# Designing a minibinder for the ChsH2 OB-fold domain

The target is a ChsH2 C-terminal OB-fold domain-containing protein from Burkholderiales, or possibly one domain of it. The site spans several strands and neighboring loops, which a 77-residue minibinder meets with its N-terminal loop and three helices.

Target sequence: MTIDLRGYTPQHPQLYRLAADGRSLEFFYAPCPACGKLSFPAMVPGCAHCGASLQDVQPVAHAGGGTLLEFVTLHVPLLPGMDTPRIAADIRIAEGVIEEGVIAVPDESALRVGMDLQAVGVPLPAGEVFTCRFVPADAGAAA

Starting binder: PLYSRPGASMAATLRILADQVVEAMSNAKNEEEAVRMAQEAKDKLKPRLSEDDFEAFVRSLYAKARQYLPEYKSFNN

Predicted structure:
């Protein structure tokens, strides 16, 4: 599949944007002026690490992705319309920052705790909108 | 089985399930629908969890809803 998502609207534009390749995502973080650590999402008013104000901090974009921590496969929808099977996970996306996300692989056999993931855009069924999914980092590059 | 959690702690499992419910709720057309969706998910999980784990799931669900759906007042406190 080679859908170019440039021109699509991000589902959560305050959290991420499409990278120049038209597929991968960049996440917006708030760099703390006091301790130097990143906070996510970038609009949080205070640093989760040290408590300093982030009120006037300019967000910075970094390549989206991180380290797989823990994961759960949903076999049955919790709510109508939820696609299953679906793999959802805790992902460390920066030092001290854990975010939940959906991993777009067919089944758990491709996953191991500690593996690198990258964030990519996936089109939603309606409208020209993309959401965020995580995939094994550069798996297709024959690393 | 409703879900499987190979090697995941129960705490992480409950946070992950709560996040998935809130993601679905973000597509609700109004607060009343979001509240019904939250209740439906709670009803589905309650027989699958211990009393303590269900309570922890609900805390995570409401905390996540306050963070991501702040326009909805039903999940405050």

All structures and binding effects here are computed, so however reasonable they look, none is a measurement. Each mutant is built from, and compared with, the best design so far. "Position" always refers to the binder.

1. What comes of A to V at position 24 and K to E at position 73? The alanine grazes target L79 and M82, while the lysine has no stable partner. Predicted binding is essentially unchanged, so the starting design stays. Valine rests against both target residues, apparently to little benefit.

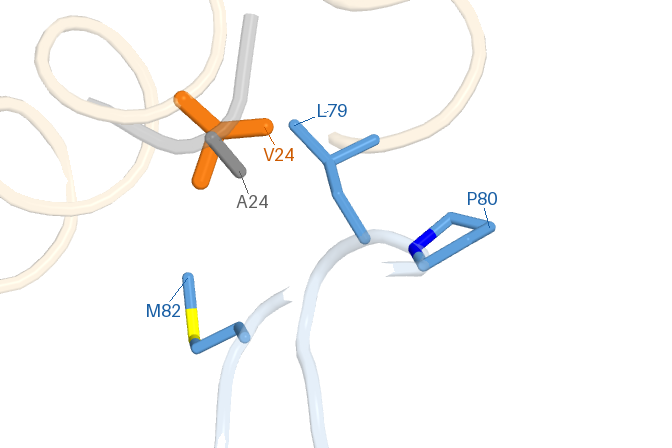
A to V at position 24 near target L79, P80 and M82, with the old side chain gray, the new one orange and target residues blue. Here and below, any dashes link polar atoms that lie close in one sampled model; the text counts only contacts that most of the models share.

2. How about A to L at position 24, with E to T at position 40? The alanine lies near target L79 and M82, the glutamate against L79 and P80. The pair is predicted to be tolerated, and is not kept. Leucine contacts target L79 and M82 and threonine retains L79, again suggesting that bulk at position 24 adds little.

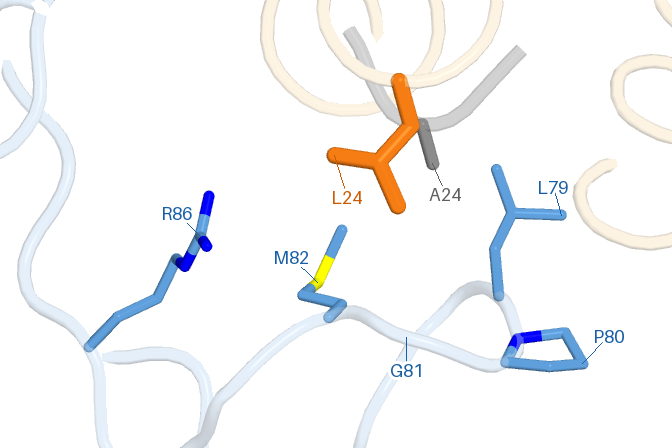
A to L at position 24, beside target L79 and M82.

3. What follows from P to V at position 6 and I to Q at position 16? Proline touches target F71 and E108; isoleucine covers V72, A88, A89 and D90. The result is a large predicted loss. Glutamine hydrogen-bonds to target D90, but its amide may suit this largely nonpolar patch poorly. Valine loses target E108 and could share the blame.

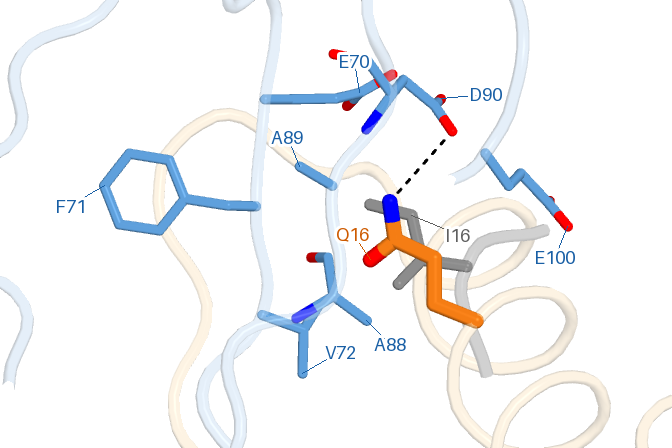
I to Q at position 16, among target V72, A88, A89 and D90.

4. What happens with A to D at position 12, I to Y at position 16 and E to L at position 40? The old residues touch, respectively, target E70, the patch around V72, and L79 and P80. The modelled interface improves, making this the best design so far. Tyrosine covers the patch and hydrogen-bonds to target E70 and D90, perhaps offsetting the new aspartate's repulsion from those acids. Leucine touches target P80, and no substitution can be credited alone.

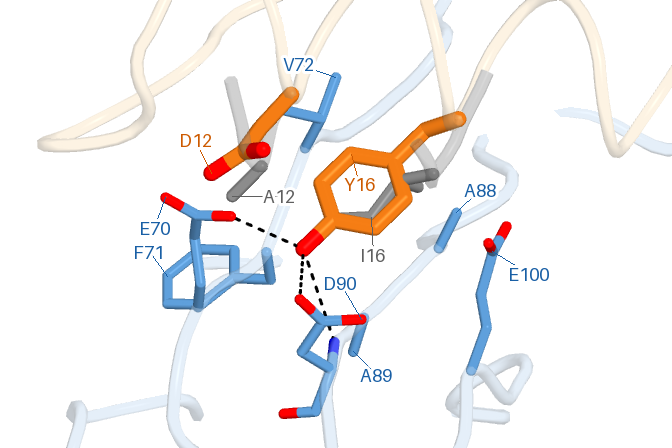
I to Y at position 16 and A to D at position 12, with target E70, V72 and D90.

5. How does the binder respond to Y to F at position 3, Y to A at position 16 and K to F at position 44? Binder Y3 skims target V72 through H75, Y16 bonds to target E70 and D90, and K44 leans on target L78. The mutant is predicted to be damaging. Both phenylalanines find nonpolar contacts, but alanine retains only target V72, probably leaving the patch underfilled.

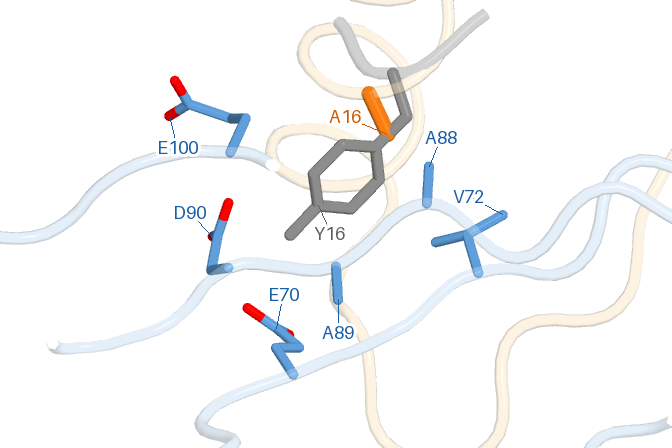
Y to A at position 16, facing target E70, V72 and D90.

6. What if Y to F at position 3 comes with R to N at position 15? The tyrosine makes only glancing contact, while arginine forms salt bridges with target D90 and E100. Predicted binding holds steady, and neither substitution is kept. Phenylalanine stays peripheral and asparagine has no lasting partner, so those bridges seem dispensable here.

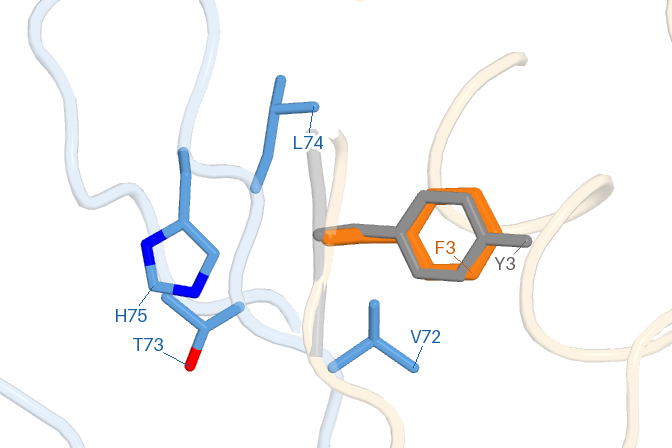
Y to F at position 3, alongside target V72 through H75.

7. What is the effect of Q to G at position 20, E to D at position 23 and L to Y at position 45? Glutamine hydrogen-bonds to target R86, glutamate brushes R86 and R133, and leucine meets L78. The predicted loss is large. No reliable bound arrangement emerges, so contacts cannot explain it, though glycine may weaken the first helix.

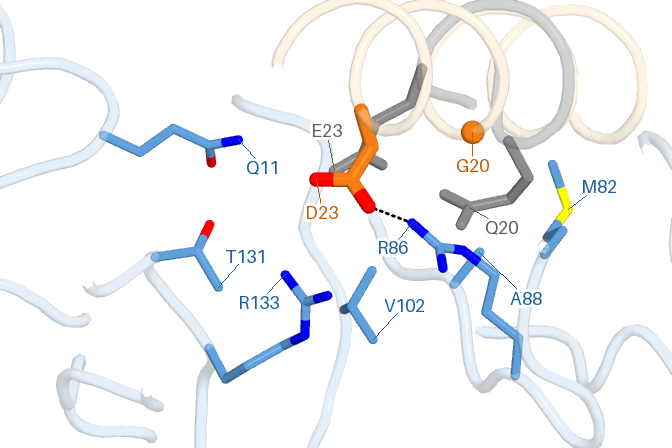
Q to G at position 20 and E to D at position 23, with target R86 and R133.

8. Where do D to Y at position 12, Y to A at position 16 and D to Y at position 19 lead? The aspartates sit near target acids (E70 and D90 for the first, E100 for the second), while tyrosine fills the target's V72 patch. The modelled interface deteriorates sharply. Binder Y12 reaches that patch and Y19 meets target E100, but A16 hardly engages. A neighboring ring apparently cannot replace bulk at position 16.

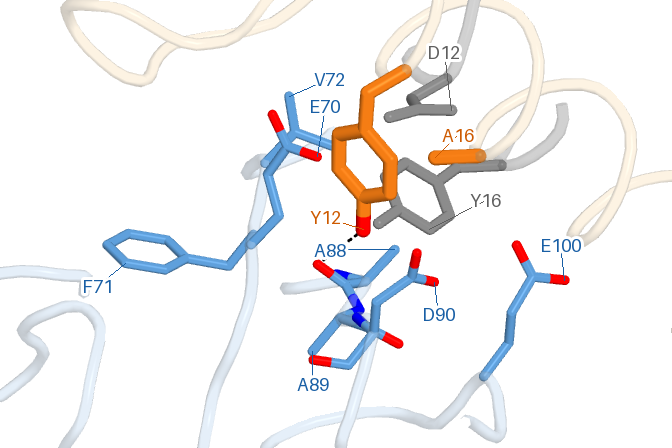
Y to A at position 16 and D to Y at position 12, with target V72, A88 and D90.

9. What about D to I at position 19, Q to S at position 20 and K to F at position 44? The old residues contact target E100, R86 and L78, respectively. This combination is predicted to be very damaging. All three contacts survive, but the binder's N-terminal loop loses contacts with target F71, L74 and E108. The cause is unclear; serine may be too small or support the helix poorly.

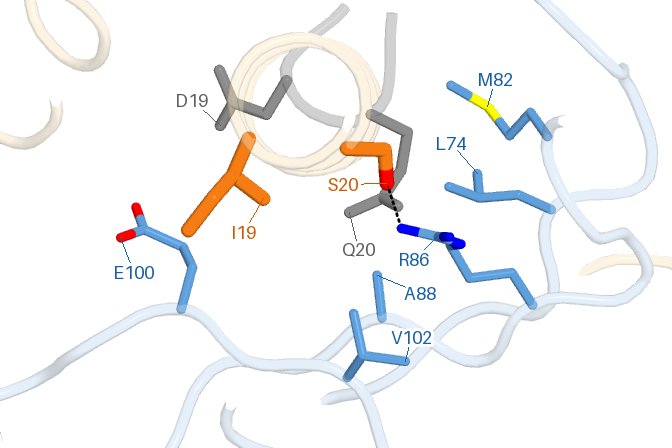
Q to S at position 20 and D to I at position 19, near target M82, R86 and E100.

10. How do A to V at position 8 and D to R at position 12 fare? Both old residues touch target E70, and the aspartate is also near D90. They bring a predicted loss, even though valine adds target V72 and arginine bridges to E70 and D90. Binder L2, S4 and P6 shed contacts, which may outweigh the better charge match.

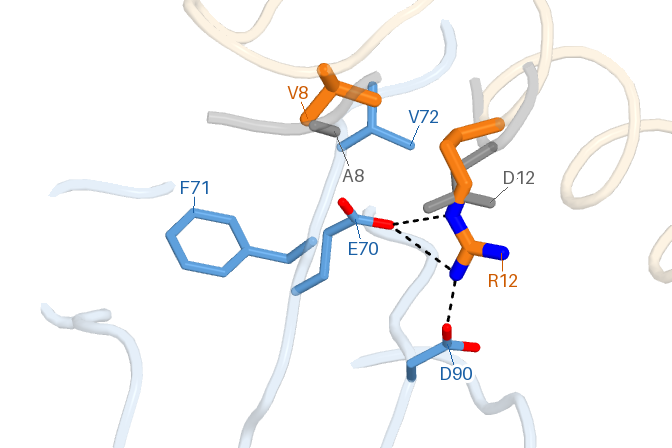
A to V at position 8 and D to R at position 12, beside target E70, V72 and D90.

11. What results from D to L at position 19, Q to L at position 20 and E to D at position 23? Aspartate faces the like-charged target E100, glutamine bonds to R86, and glutamate scarcely reaches R86 and R133. The mutant is predicted to be advantageous and becomes the best design so far. Binder L19 lies over target E100, G101 and V102; L20 nestles among target L74, R86, A88 and V102; and D23 forms salt bridges with both arginines. Less repulsion, more nonpolar packing and charge pairing could all contribute.

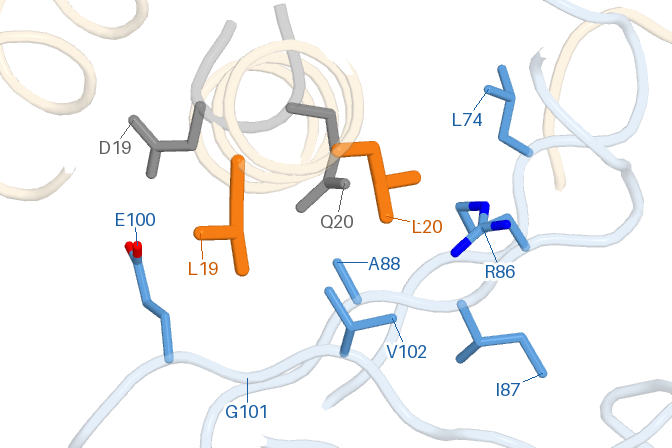
Q to L at position 20 and D to L at position 19, against target L74, R86, E100 and V102.

12. What do S to L at position 4, D to S at position 12 and L to Y at position 40 do? Serine pairs with the backbone of target T73 and hydrogen-bonds to H75, aspartate touches E70, and leucine meets P80. A large predicted loss follows. Binder S12 bonds to target E70 and Y40 spreads over target L78 through P80, but position 4 loses its hydrogen bonds. Disturbed backbone pairing is a likely cause.

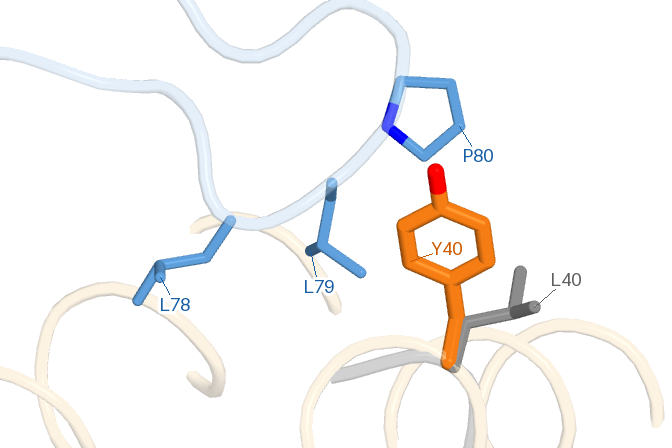
L to Y at position 40 by target L78, L79 and P80, with the old binder laid onto the new pose.

13. How does the interface take Y to S at position 3, S to I at position 26 and N to M at position 27? Tyrosine skims target V72 through H75, serine grazes Q11, and asparagine touches P125. The modelled interface deteriorates greatly. The new nonpolar residues reach target L124, but binder S3 now pairs with target T73, and binder P1 with target H75. The loop appears to slip by one residue, pulling binder L2 off target V76.

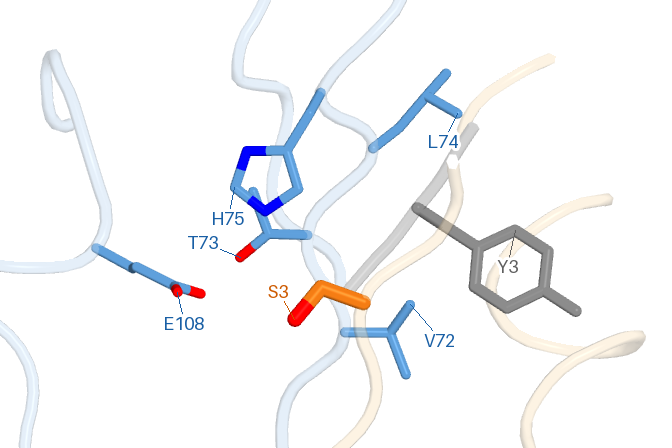
Y to S at position 3, next to target T73, L74 and H75.

14. What happens after S to P at position 4 and R to I at position 15? Serine bonds to target T73 and H75, arginine to D90 and E100. The pair is predicted to be severely damaging, with no dependable placement on the target. Since losing this arginine is tolerated in mutant 6, proline is the likelier cause: it has no backbone NH to donate in strand pairing.

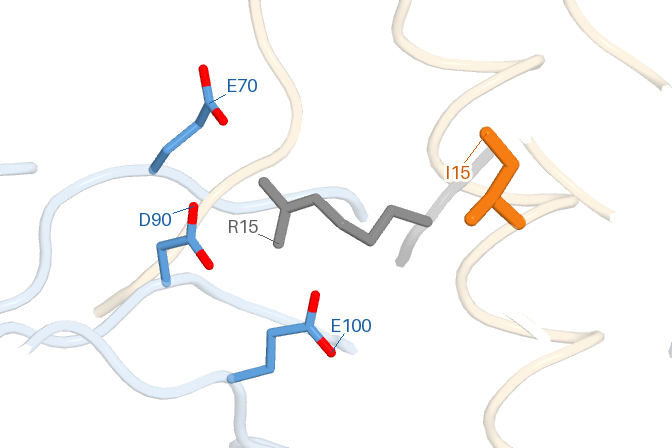
R to I at position 15 near target E70, D90 and E100, with the mutant laid onto the earlier design's pose.

15. What of P to Y at position 1 and S to H at position 26? Proline lightly meets target H75 and V76, as serine does Q11. The outcome is a predicted loss. Tyrosine remains marginal, histidine settles against target Q11, and binder Y16 loses its bond to the backbone of target D90. These small shifts offer no clear explanation.

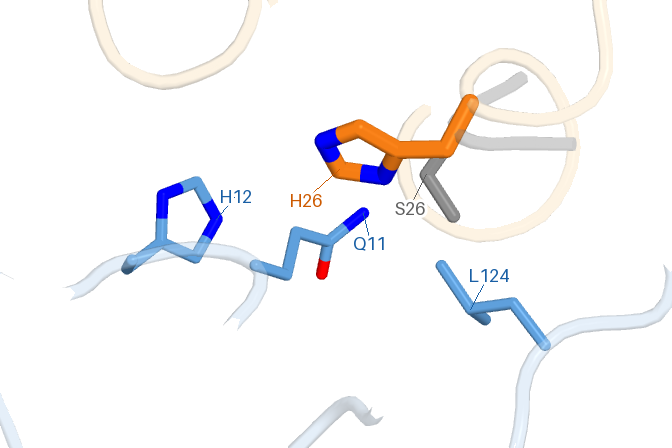
S to H at position 26, near target Q11, H12 and L124.

16. What comes of D to A at position 12 and Y to I at position 16? Aspartate sits close to target E70 and D90, while tyrosine bonds to both and covers the V72 patch. Restoring these starting residues gives a predicted gain, and both are kept. Alanine touches target E70 without repulsion, and isoleucine fits against F71, V72, A88 and A89. The contrast with mutant 4 may reflect the new neighbors at positions 19 and 20, or that mutant's additional substitution at position 40.

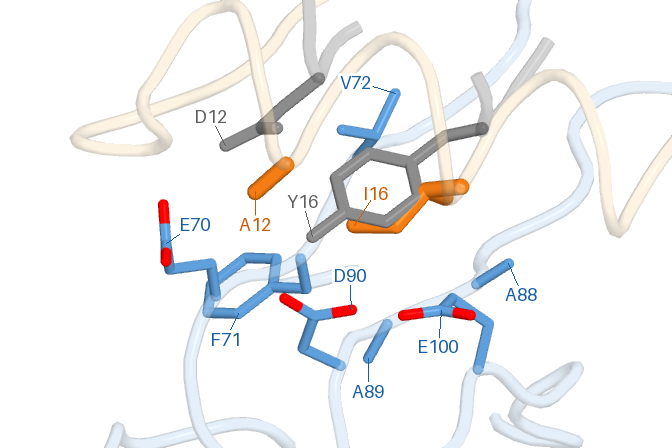
Y to I at position 16 and D to A at position 12, with target E70, F71, V72 and A88.

Mutant 16 is the best design overall, with a large predicted gain over the start and a confidently modelled interface. It differs from the starting binder by leucines at positions 19, 20 and 40 and aspartate at position 23.

Final binder: PLYSRPGASMAATLRILALLVVDAMSNAKNEEEAVRMAQLAKDKLKPRLSEDDFEAFVRSLYAKARQYLPEYKSFNN

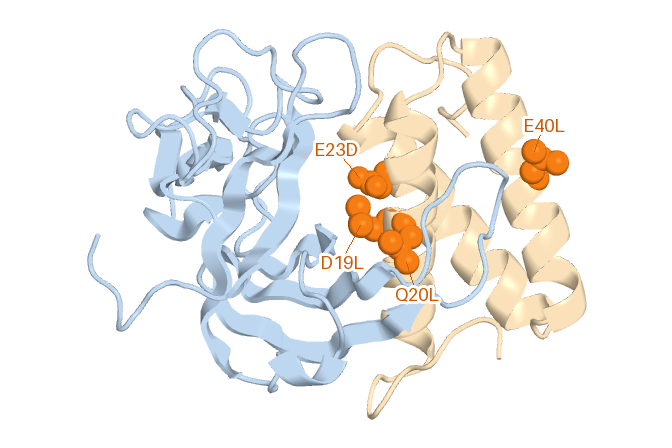
The final complex, with the target pale blue, the binder pale orange and side chains that differ from the start as orange spheres.

The predictions favor a first helix with a substantial nonpolar face: isoleucine at position 16 on the target's V72 patch, and leucines at positions 19 and 20 toward target G101 and L74. At its edges, they favor a small neutral residue at position 12, beside target E70, and aspartate at position 23, facing target R86 and R133. These preferences come from combined substitutions, so individual shares remain uncertain.

They also favor an N-terminal loop whose L2 and S4 pair with the backbone of target T73, H75 and V76. Extra bulk at position 24 and salt bridges from position 15 appear to matter less. The choices to avoid are those that accompany predicted losses at the main contacts: alanine or glutamine at position 16, glycine or serine at position 20, serine at position 3, and leucine or proline at position 4.